Designing a minibinder against a folate pathway pyrophosphokinase

A tryptophan on a loop, with an arginine beside it and another close by, was the most distinctive residue of this site. It belonged to our target, 2-amino-4-hydroxy-6-hydroxymethyldihydropteridine pyrophosphokinase, and it offered a binder a broad aromatic surface amid positive charge.

The target sequence: MSPNRSWRHAILGLGGNLGDPRRSMAEALRALDARSDCRVVAVSRLYRTPPWGKTDQDWFFNACAEVETTLDPEALLAACLDIERAMKRVRMERWGPRTIDIDLLTFGDLNRASATLTLPHPRMTERGFVLKPLADFAADLAVEGRTVIEWLGRADVTGIEVADESVEWWRAEE

The starting binder, 66 residues long: PTKEQVIEFMRGLGNDPPYQKVKTLEDALKALEEMLEEANVYYVKGYTKEELKEMIADVEELIAEQ

Predicted complex (target, then binder):
């Protein structure tokens, strides 16, 4: 079998606020990049947003990434869910802490609607914490009839700030 | 799970509605019910509908014990 299976492009949203989200998100991206069927081809800057209310809770961190993959959308989603679960503590519990969340936002220009997968992600055009990082590398991407930059102009981005100006924050030391 | 574990868990799911304002078990239950309805169209935070129903049952039991 030839290795010429078509590579497709997918966009992921990553987020976390528990433990060390920068480290967890970086490890998730490196895990995807290490697969034979996935490559990380673009990563946004790292963004953060303060917690709601007057609290000492940890800040939320968000980024977006573009991957190339030979997986179909359901298999890519499953790989992302496996990575999320691998990042949990040694014991698996229903109410255990979650260190990272990975959303599949788009898969090429595919429209998909099933009980387990909707593409484009139904909430991405409303979420400033998705759109702002996504605009770092995909401002002109069309989603639901508007570009990312157009959706961003309509979204609430209050409090969202750059946490790392580099797009290399996810890489291991060179 | 304890009340404190449930509340902290729910607030950690996101800095957006319904997660960000959870302060009580009743808030958590309402948020989970919203997630269950949304789960008709995608995996909400990676959970199946069955998993969300189990979480709802846990919270209902904790509320009943108050």
């Amino acid at each position: 079998m030839s290795p010429n299976r078509s590579w497709r492009h997918a966009i992921l949203g990553l987020g976390g606020n528990l433990g060390d989200p920068r480290r967890s998100m970086a490890e998730a991206l490196r895990a995807l990049d290490a697969r034979s069927d996935c490559r990380v081809v673009a990563v946004s800057r790292l963004y953060r947003t303060p917690p709601w209310g007057k609290t000492d809770q940890d800040w939320f961190f968000n980024a977006c990434a573009e991957v190339e993959t030979t997986l179909d959308p359901e298999a890519l989603l499953a790989a992302c869910l496996d990575i999320e679960r691998a990042m949990k503590r040694v014991r698996m519990e229903r109410w255990g802490p979650r260190t990272i969340d990975i959303d599949l936002l788009t898969f090429g220009d595919l429209n998909r609607a099933s009980a387990t997968l909707t593409l484009p992600h139904p909430r991405m055009t409303e979420r400033g914490f998705v759109l702002k990082p996504l605009a770092d590398f995909a401002a002109d991407l069309a989603v639901e009839g508007r570009t990312v930059i157009e959706w961003l102009g309509r979204a609430d981005v209050t409090g969202i700030e750059v946490a790392d100006e580099s797009v290399e924050w996810w890489r291991a030391e060179e | 799970p304890t009340k404190e574990q449930v509340i902290e868990f729910m607030r950690g799911l996101g800095n957006d509605p319904p997660y960000q304002k959870v302060k009580t078990l009743e808030d958590a239950l309402k948020a989970l019910e919203e997630m269950l309805e949304e789960a008709n169209v995608y995996y909400v935070k990676g959970y199946t509908k069955e998993e969300l129903k189990e979480m709802i049952a846990d919270v209902e039991e904790l509320i009943a014990e108050q």

Every structure and outcome here was computed, so each verdict reflects a model's assessment of the interface and no laboratory measurement.

That tryptophan was Trp95. At the start, the binder surrounded it with Pro1, Val6, Phe9, Met55, Asp58 and Val59. The binder's first loop crossed target Phe60 and Phe129, while its second helix lay against target Trp52. The end of its third helix and the following loop met target Thr116 to Arg123, along with Arg98 and Asp101. A script chose the mutations, and each design was made from, and compared with, the best so far, which we'll call the incumbent.

1. We began with Gln20Val and Lys45Val, which together were predicted to destabilize the complex. Binder Gln20 had rested against target Trp52, while Lys45 had made a salt bridge to target Asp101 and a backbone hydrogen bond to Arg98. Valine is short and uncharged, so losing that salt bridge was a plausible cause. However, the variant could not be placed reliably on the target, and neither mutation could be blamed alone.

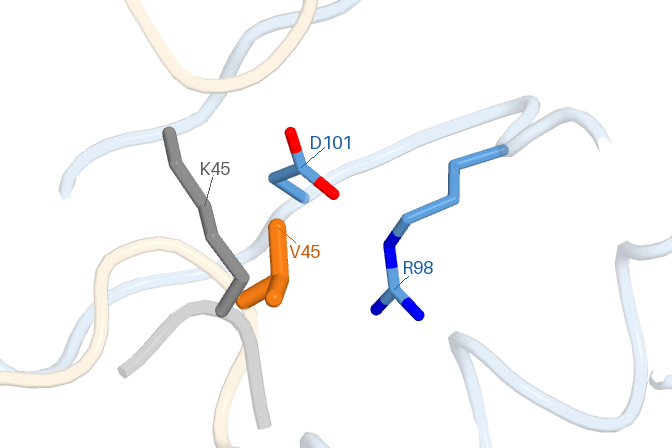
Lys45Val near target Arg98 and Asp101, with the old side chain in gray, the new one in orange and target residues in blue. These views use one predicted model apiece and draw its polar contacts as dashes; only those that persist from model to model count as bonds in the text.

2. Next came Asn15Pro with Pro18Arg. The pair was predicted to stabilize the complex and became the incumbent. Asn15 had touched target Phe60 and hydrogen-bonded to the backbone of Pro50 and Trp52. Proline gave up those bonds and nestled against Thr49, Phe60 and Phe129, a largely nonpolar setting suited to its ring. Nearby, binder Arg11 and Gln20 gained hydrogen bonds to the Trp52 backbone, and Pro17 settled against that tryptophan. Pro18 had made no lasting contact, and its replacement sat near target Arg123, a pairing of like charges that offered no obvious benefit.

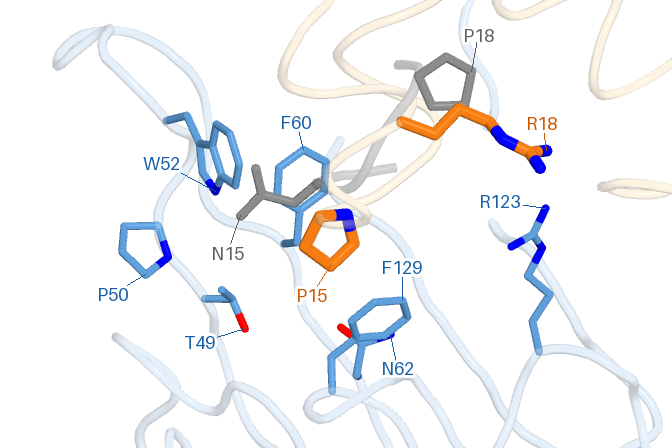
Asn15Pro and Pro18Arg, with target Thr49, Trp52, Phe60, Arg123 and Phe129.

3. Pro15Ser was predicted to destabilize the complex. Serine still touched target Phe60 and Phe129 and added a hydrogen bond to Asn62, but it lost Thr49, and binder Pro17 came away from Trp52. The new polar contact apparently did not repay the loss of proline's shape and rigidity.

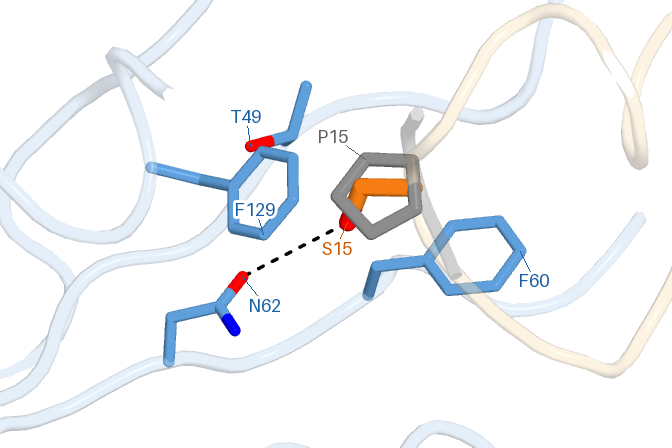
Pro15Ser among target Thr49, Phe60, Asn62 and Phe129.

4. With Pro15Asn, the prediction was a less stable complex. The restored asparagine hydrogen-bonded to target Thr49 and Asn62 and stayed against both phenylalanines, yet binder Pro17 and Gln20 lost the Trp52 contacts they had gained in design 2. Because Arg18 remained, this reversion isolated a contribution from Pro15, perhaps that of holding its neighbors in position.

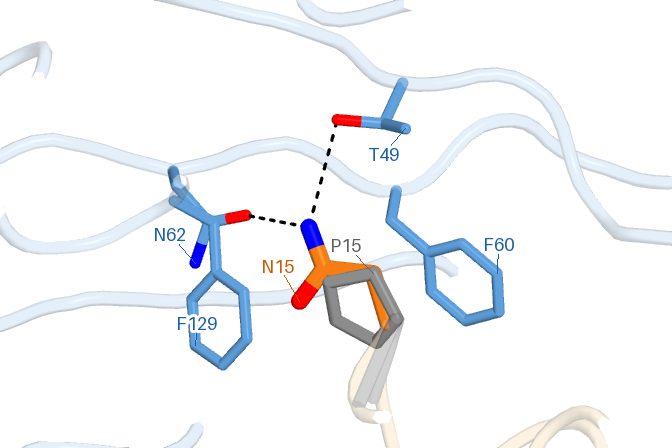
Pro15Asn beside target Thr49, Phe60, Asn62 and Phe129.

5. Phe9Asp and Ala39Arg were together predicted to destabilize the complex. Binder Phe9 had lain against target Trp95 and Arg98. Aspartate kept Trp95 and hydrogen-bonded to the Gly96 backbone, but lost Arg98. Ala39 had only grazed target Ala115, and arginine brushed the stretch from Ser114 to Thr118, where binder Val41 and Tyr43 lost backbone hydrogen bonds. Either a charge beside the tryptophan or disturbance of that stretch could have been responsible.

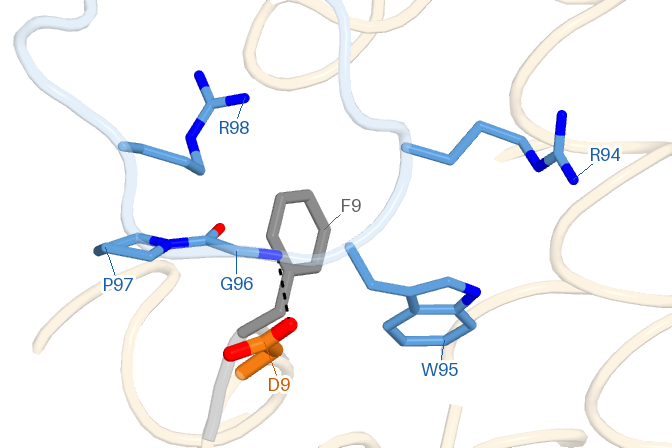
Phe9Asp at the target loop from Arg94 to Arg98.

6. Phe9Leu left the predicted stability about the same, and the incumbent stayed. Leucine lay against target Trp95 and Gly96, giving up Arg98, and binder Tyr47 lost its hydrogen bond to that arginine. An aromatic ring thus seemed dispensable at position 9 when another sizable hydrophobic side chain took its place.

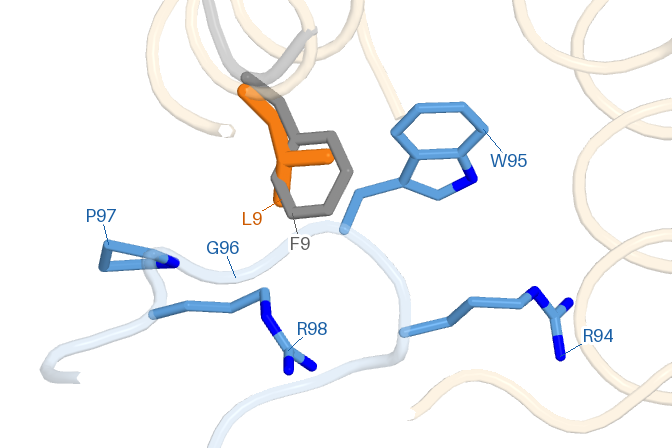
Phe9Leu with target Trp95, Gly96 and Arg98.

7. We then had Lys21Tyr with Tyr43Trp, a combination predicted to destabilize the complex. Binder Lys21 had leaned on target Trp52, which tyrosine scarcely reached. At position 43, tryptophan kept the contacts with target Leu81 and Thr116 and added Leu77, but the backbone hydrogen bond to Thr116 disappeared. The larger rings may have fitted poorly, though their effects could not be separated.

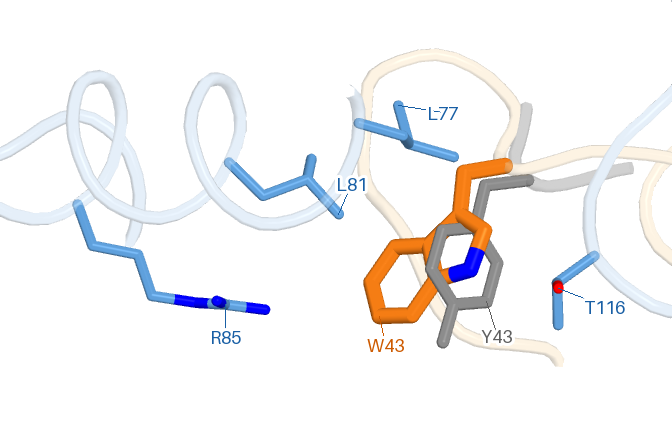
Tyr43Trp near target Leu77, Leu81 and Thr116.

8. A destabilized complex was the prediction for Gly14Met. Glycine had only skimmed target Phe60, whereas methionine reached Arg127 and Phe129. Those had been the partners of binder Asp16, which now lost both its salt bridge to the arginine and its contact with the ring. Binder Val41 also lost its backbone hydrogen bond to Thr118. The new side chain appeared to displace a useful neighbor.

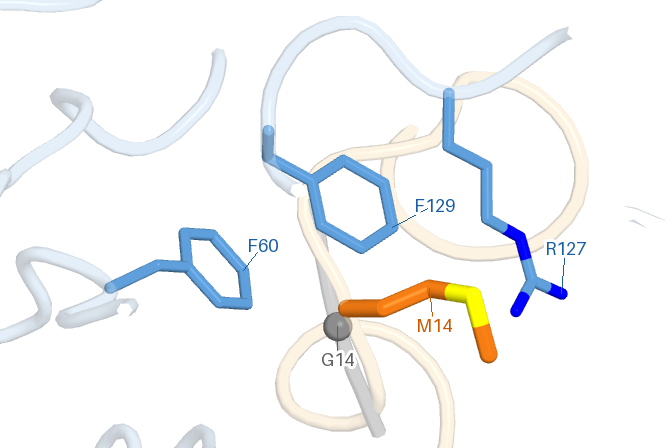
Gly14Met with target Phe60, Arg127 and Phe129.

9. Arg11Glu was predicted to destabilize the complex. Arginine had hydrogen-bonded to the backbone of target Trp52, while glutamate made only glancing contact with Gln57 and Phe60. Binder Phe9 also slipped off Arg98. Glutamate is shorter and cannot donate a hydrogen bond to a backbone carbonyl, which probably explained why it was a poor substitute, even on a site rich in arginine.

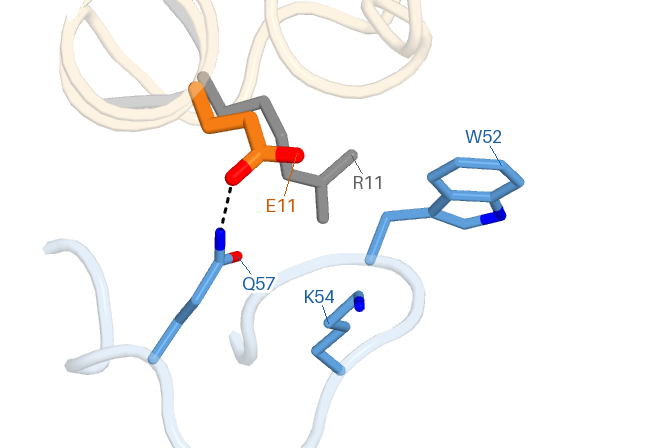
Arg11Glu near target Trp52, Lys54 and Gln57.

10. For Glu38Lys with Tyr47Leu, the model predicted destabilization. Binder Glu38 had formed a salt bridge with target Arg123, and lysine found no regular partner. Tyr47 had both lain along target Arg98 and hydrogen-bonded to it, whereas leucine only brushed Arg91 and Arg98. The binder's backbone hydrogen bonds to Thr116 and Thr118 went too. With both arginine interactions removed at once, we could not divide the cost.

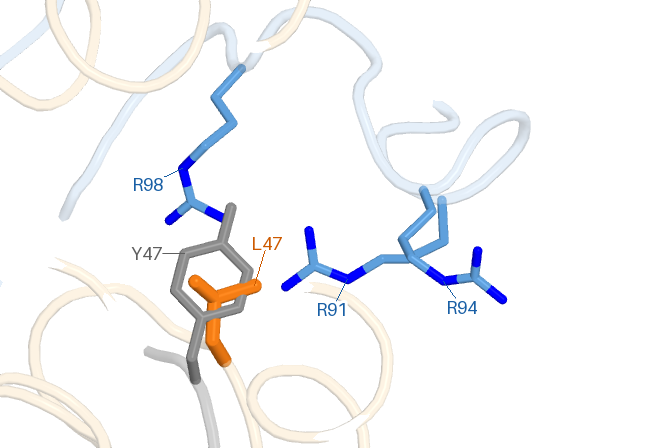
Tyr47Leu beside target Arg91, Arg94 and Arg98.

11. Pro15Val and Glu38Arg were predicted to destabilize the complex severely. No dependable binding arrangement emerged, so we could reason only from the old contacts. Valine removed the proline ring from target Thr49, Phe60 and Phe129, and arginine put a positive charge where glutamate had paired with target Arg123. Either or both could have mattered.

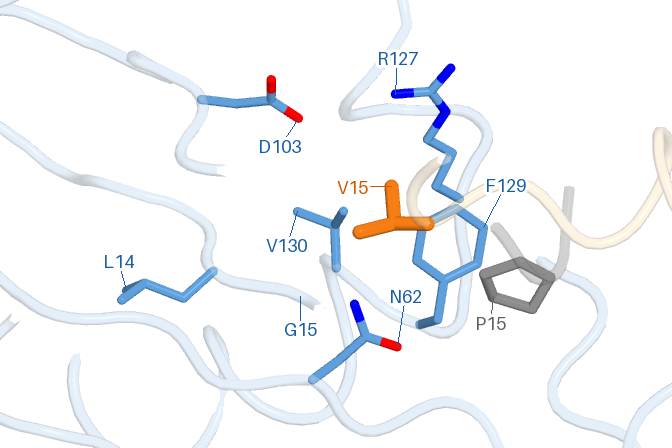
Pro15Val laid onto the earlier design's pose, with target residues including Asn62, Arg127 and Phe129.

12. Tyr47Arg plus Met55Glu was predicted to destabilize the complex. Binder Tyr47's ring contact and hydrogen bond with target Arg98 gave way to a close approach of like charges. Glu55 still touched target Arg94 and Trp95, as methionine had, but brought a carboxylate to the tryptophan and gained no salt bridge. Repulsion and a poorer hydrophobic match were both reasonable explanations.

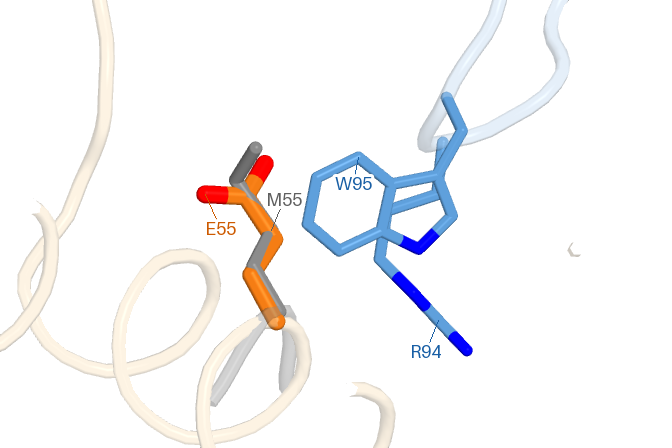
Met55Glu against target Arg94 and Trp95.

13. Tyr43Gln was predicted to stabilize the complex, and it became the incumbent. Tyrosine had rested on target Leu81 and Thr116, with a backbone hydrogen bond to the latter, while glutamine touched both only lightly. Next door, binder Tyr42 gained contact with target His121. That contact had also appeared in several less favorable designs, so the contacts did not really explain the gain. They did suggest that position 43 had no need of a large ring.

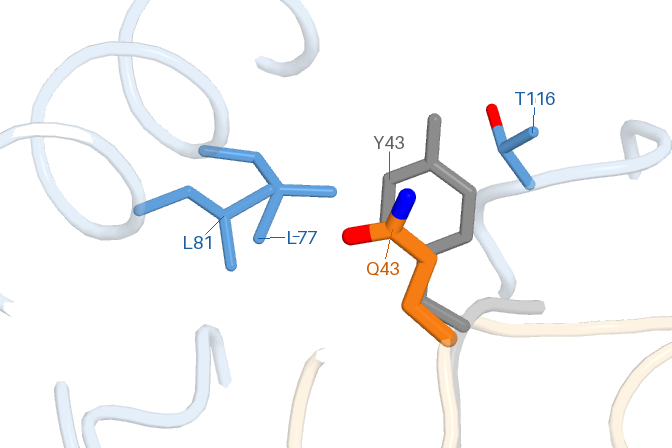
Tyr43Gln with target Leu77, Leu81 and Thr116.

14. Gly12Ser with Pro17Ala made no appreciable difference to predicted stability, so neither was carried forward. Binder Gly12 had skirted target Asn17, Gln57 and Phe60, and serine remained in light contact with Asn17 and Phe60. Ala17 rested on target Trp52 just as proline had. These small side chains seemed to preserve what mattered.

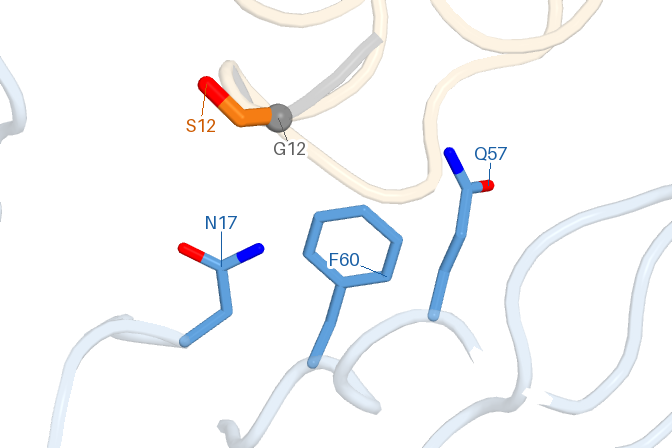
Gly12Ser near target Asn17, Gln57 and Phe60.

15. Pro15Ala together with Tyr47Arg was predicted to destabilize the complex greatly, and the binder's placement became uncertain. Alanine offered less surface than proline for target Thr49, Phe60 and Phe129, and less backbone restraint. Arginine again replaced the tyrosine that had engaged target Arg98. Design 12 had stayed docked with that same arginine, which hinted at a role for losing Pro15, although the other mutations differed.

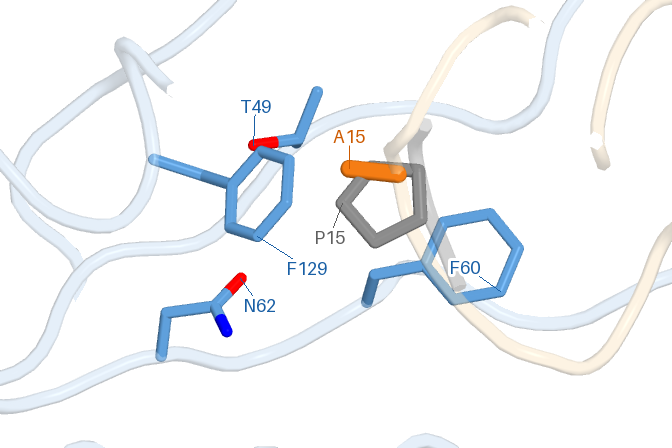
Pro15Ala with target Thr49, Phe60, Asn62 and Phe129.

16. Asp16Glu and Glu51Val were predicted to stabilize the complex, giving us a new incumbent. Glu16 kept aspartate's salt bridge to target Arg127 and its contact with Phe129. Binder Glu51 had lacked a consistent partner, and valine lightly touched target Glu93 and Arg94. Binder Arg18, meanwhile, came near the like charge of Arg127. Glutamate's longer reach may have helped, as may removing a negative charge near Glu93, but neither mutation was tested alone.

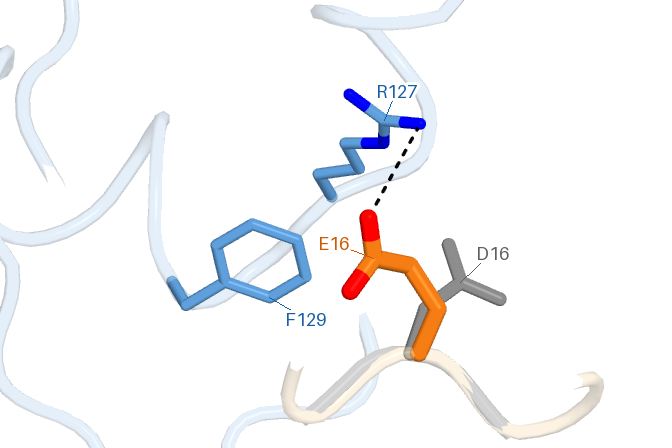
Asp16Glu beside target Arg127 and Phe129.

17. For Pro15Met with Tyr42Leu, the prediction was a large destabilization, with no trustworthy docked structure. Flexible methionine replaced the compact ring that had fitted against target Thr49, Phe60 and Phe129. Leucine replaced a tyrosine that had spanned target His121, Pro122 and Arg123. Separate patches were probably disturbed, and their shares of the loss remained unknown.

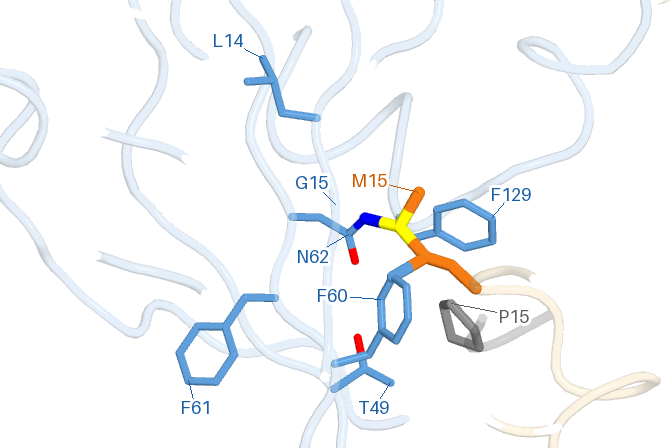
Pro15Met with target residues including Thr49, Phe60 and Phe129.

The best design overall was design 16, which carried Asn15Pro, Asp16Glu, Pro18Arg, Tyr43Gln and Glu51Val. It was predicted to form a far more stable complex than the starting binder, and its interface was modelled with confidence.

Its sequence: PTKEQVIEFMRGLGPEPRYQKVKTLEDALKALEEMLEEANVYQVKGYTKEVLKEMIADVEELIAEQ

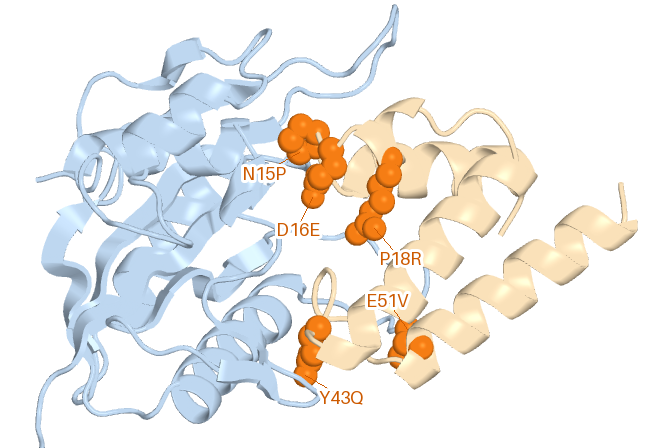
The whole final complex, with the target in pale blue, the binder in pale orange and side chains that differ from the start as orange spheres.

So what did this target want? The predictions favored proline at binder position 15, against target Thr49, Phe60 and Phe129. Every design that replaced it fared worse, including the single mutations to serine and asparagine. Around it, they favored glycine at 14, an acid at 16 for target Arg127, and arginine at 11 to reach the backbone of Trp52, a residue also engaged by binder Pro17 and Gln20.

Target Trp95 remained covered by mostly hydrophobic side chains at binder positions 1, 6, 9, 55 and 59, with leucine serving about as well as phenylalanine at 9. Binder Glu54 and Asp58 paired with target Arg94, though they were never varied. Elsewhere, the favored designs kept Glu38 for target Arg123, Tyr42 for His121 and Pro122, Lys45 for Asp101, and Tyr47 for Arg98, on evidence from paired mutations only. At 43, glutamine was preferred to tyrosine.

The predictions argued against bulk at 14 and an acid at 11. More tentatively, they disfavored positive charge at 38 or 47 and new acids at 9 or 55, beside the tryptophan where we began.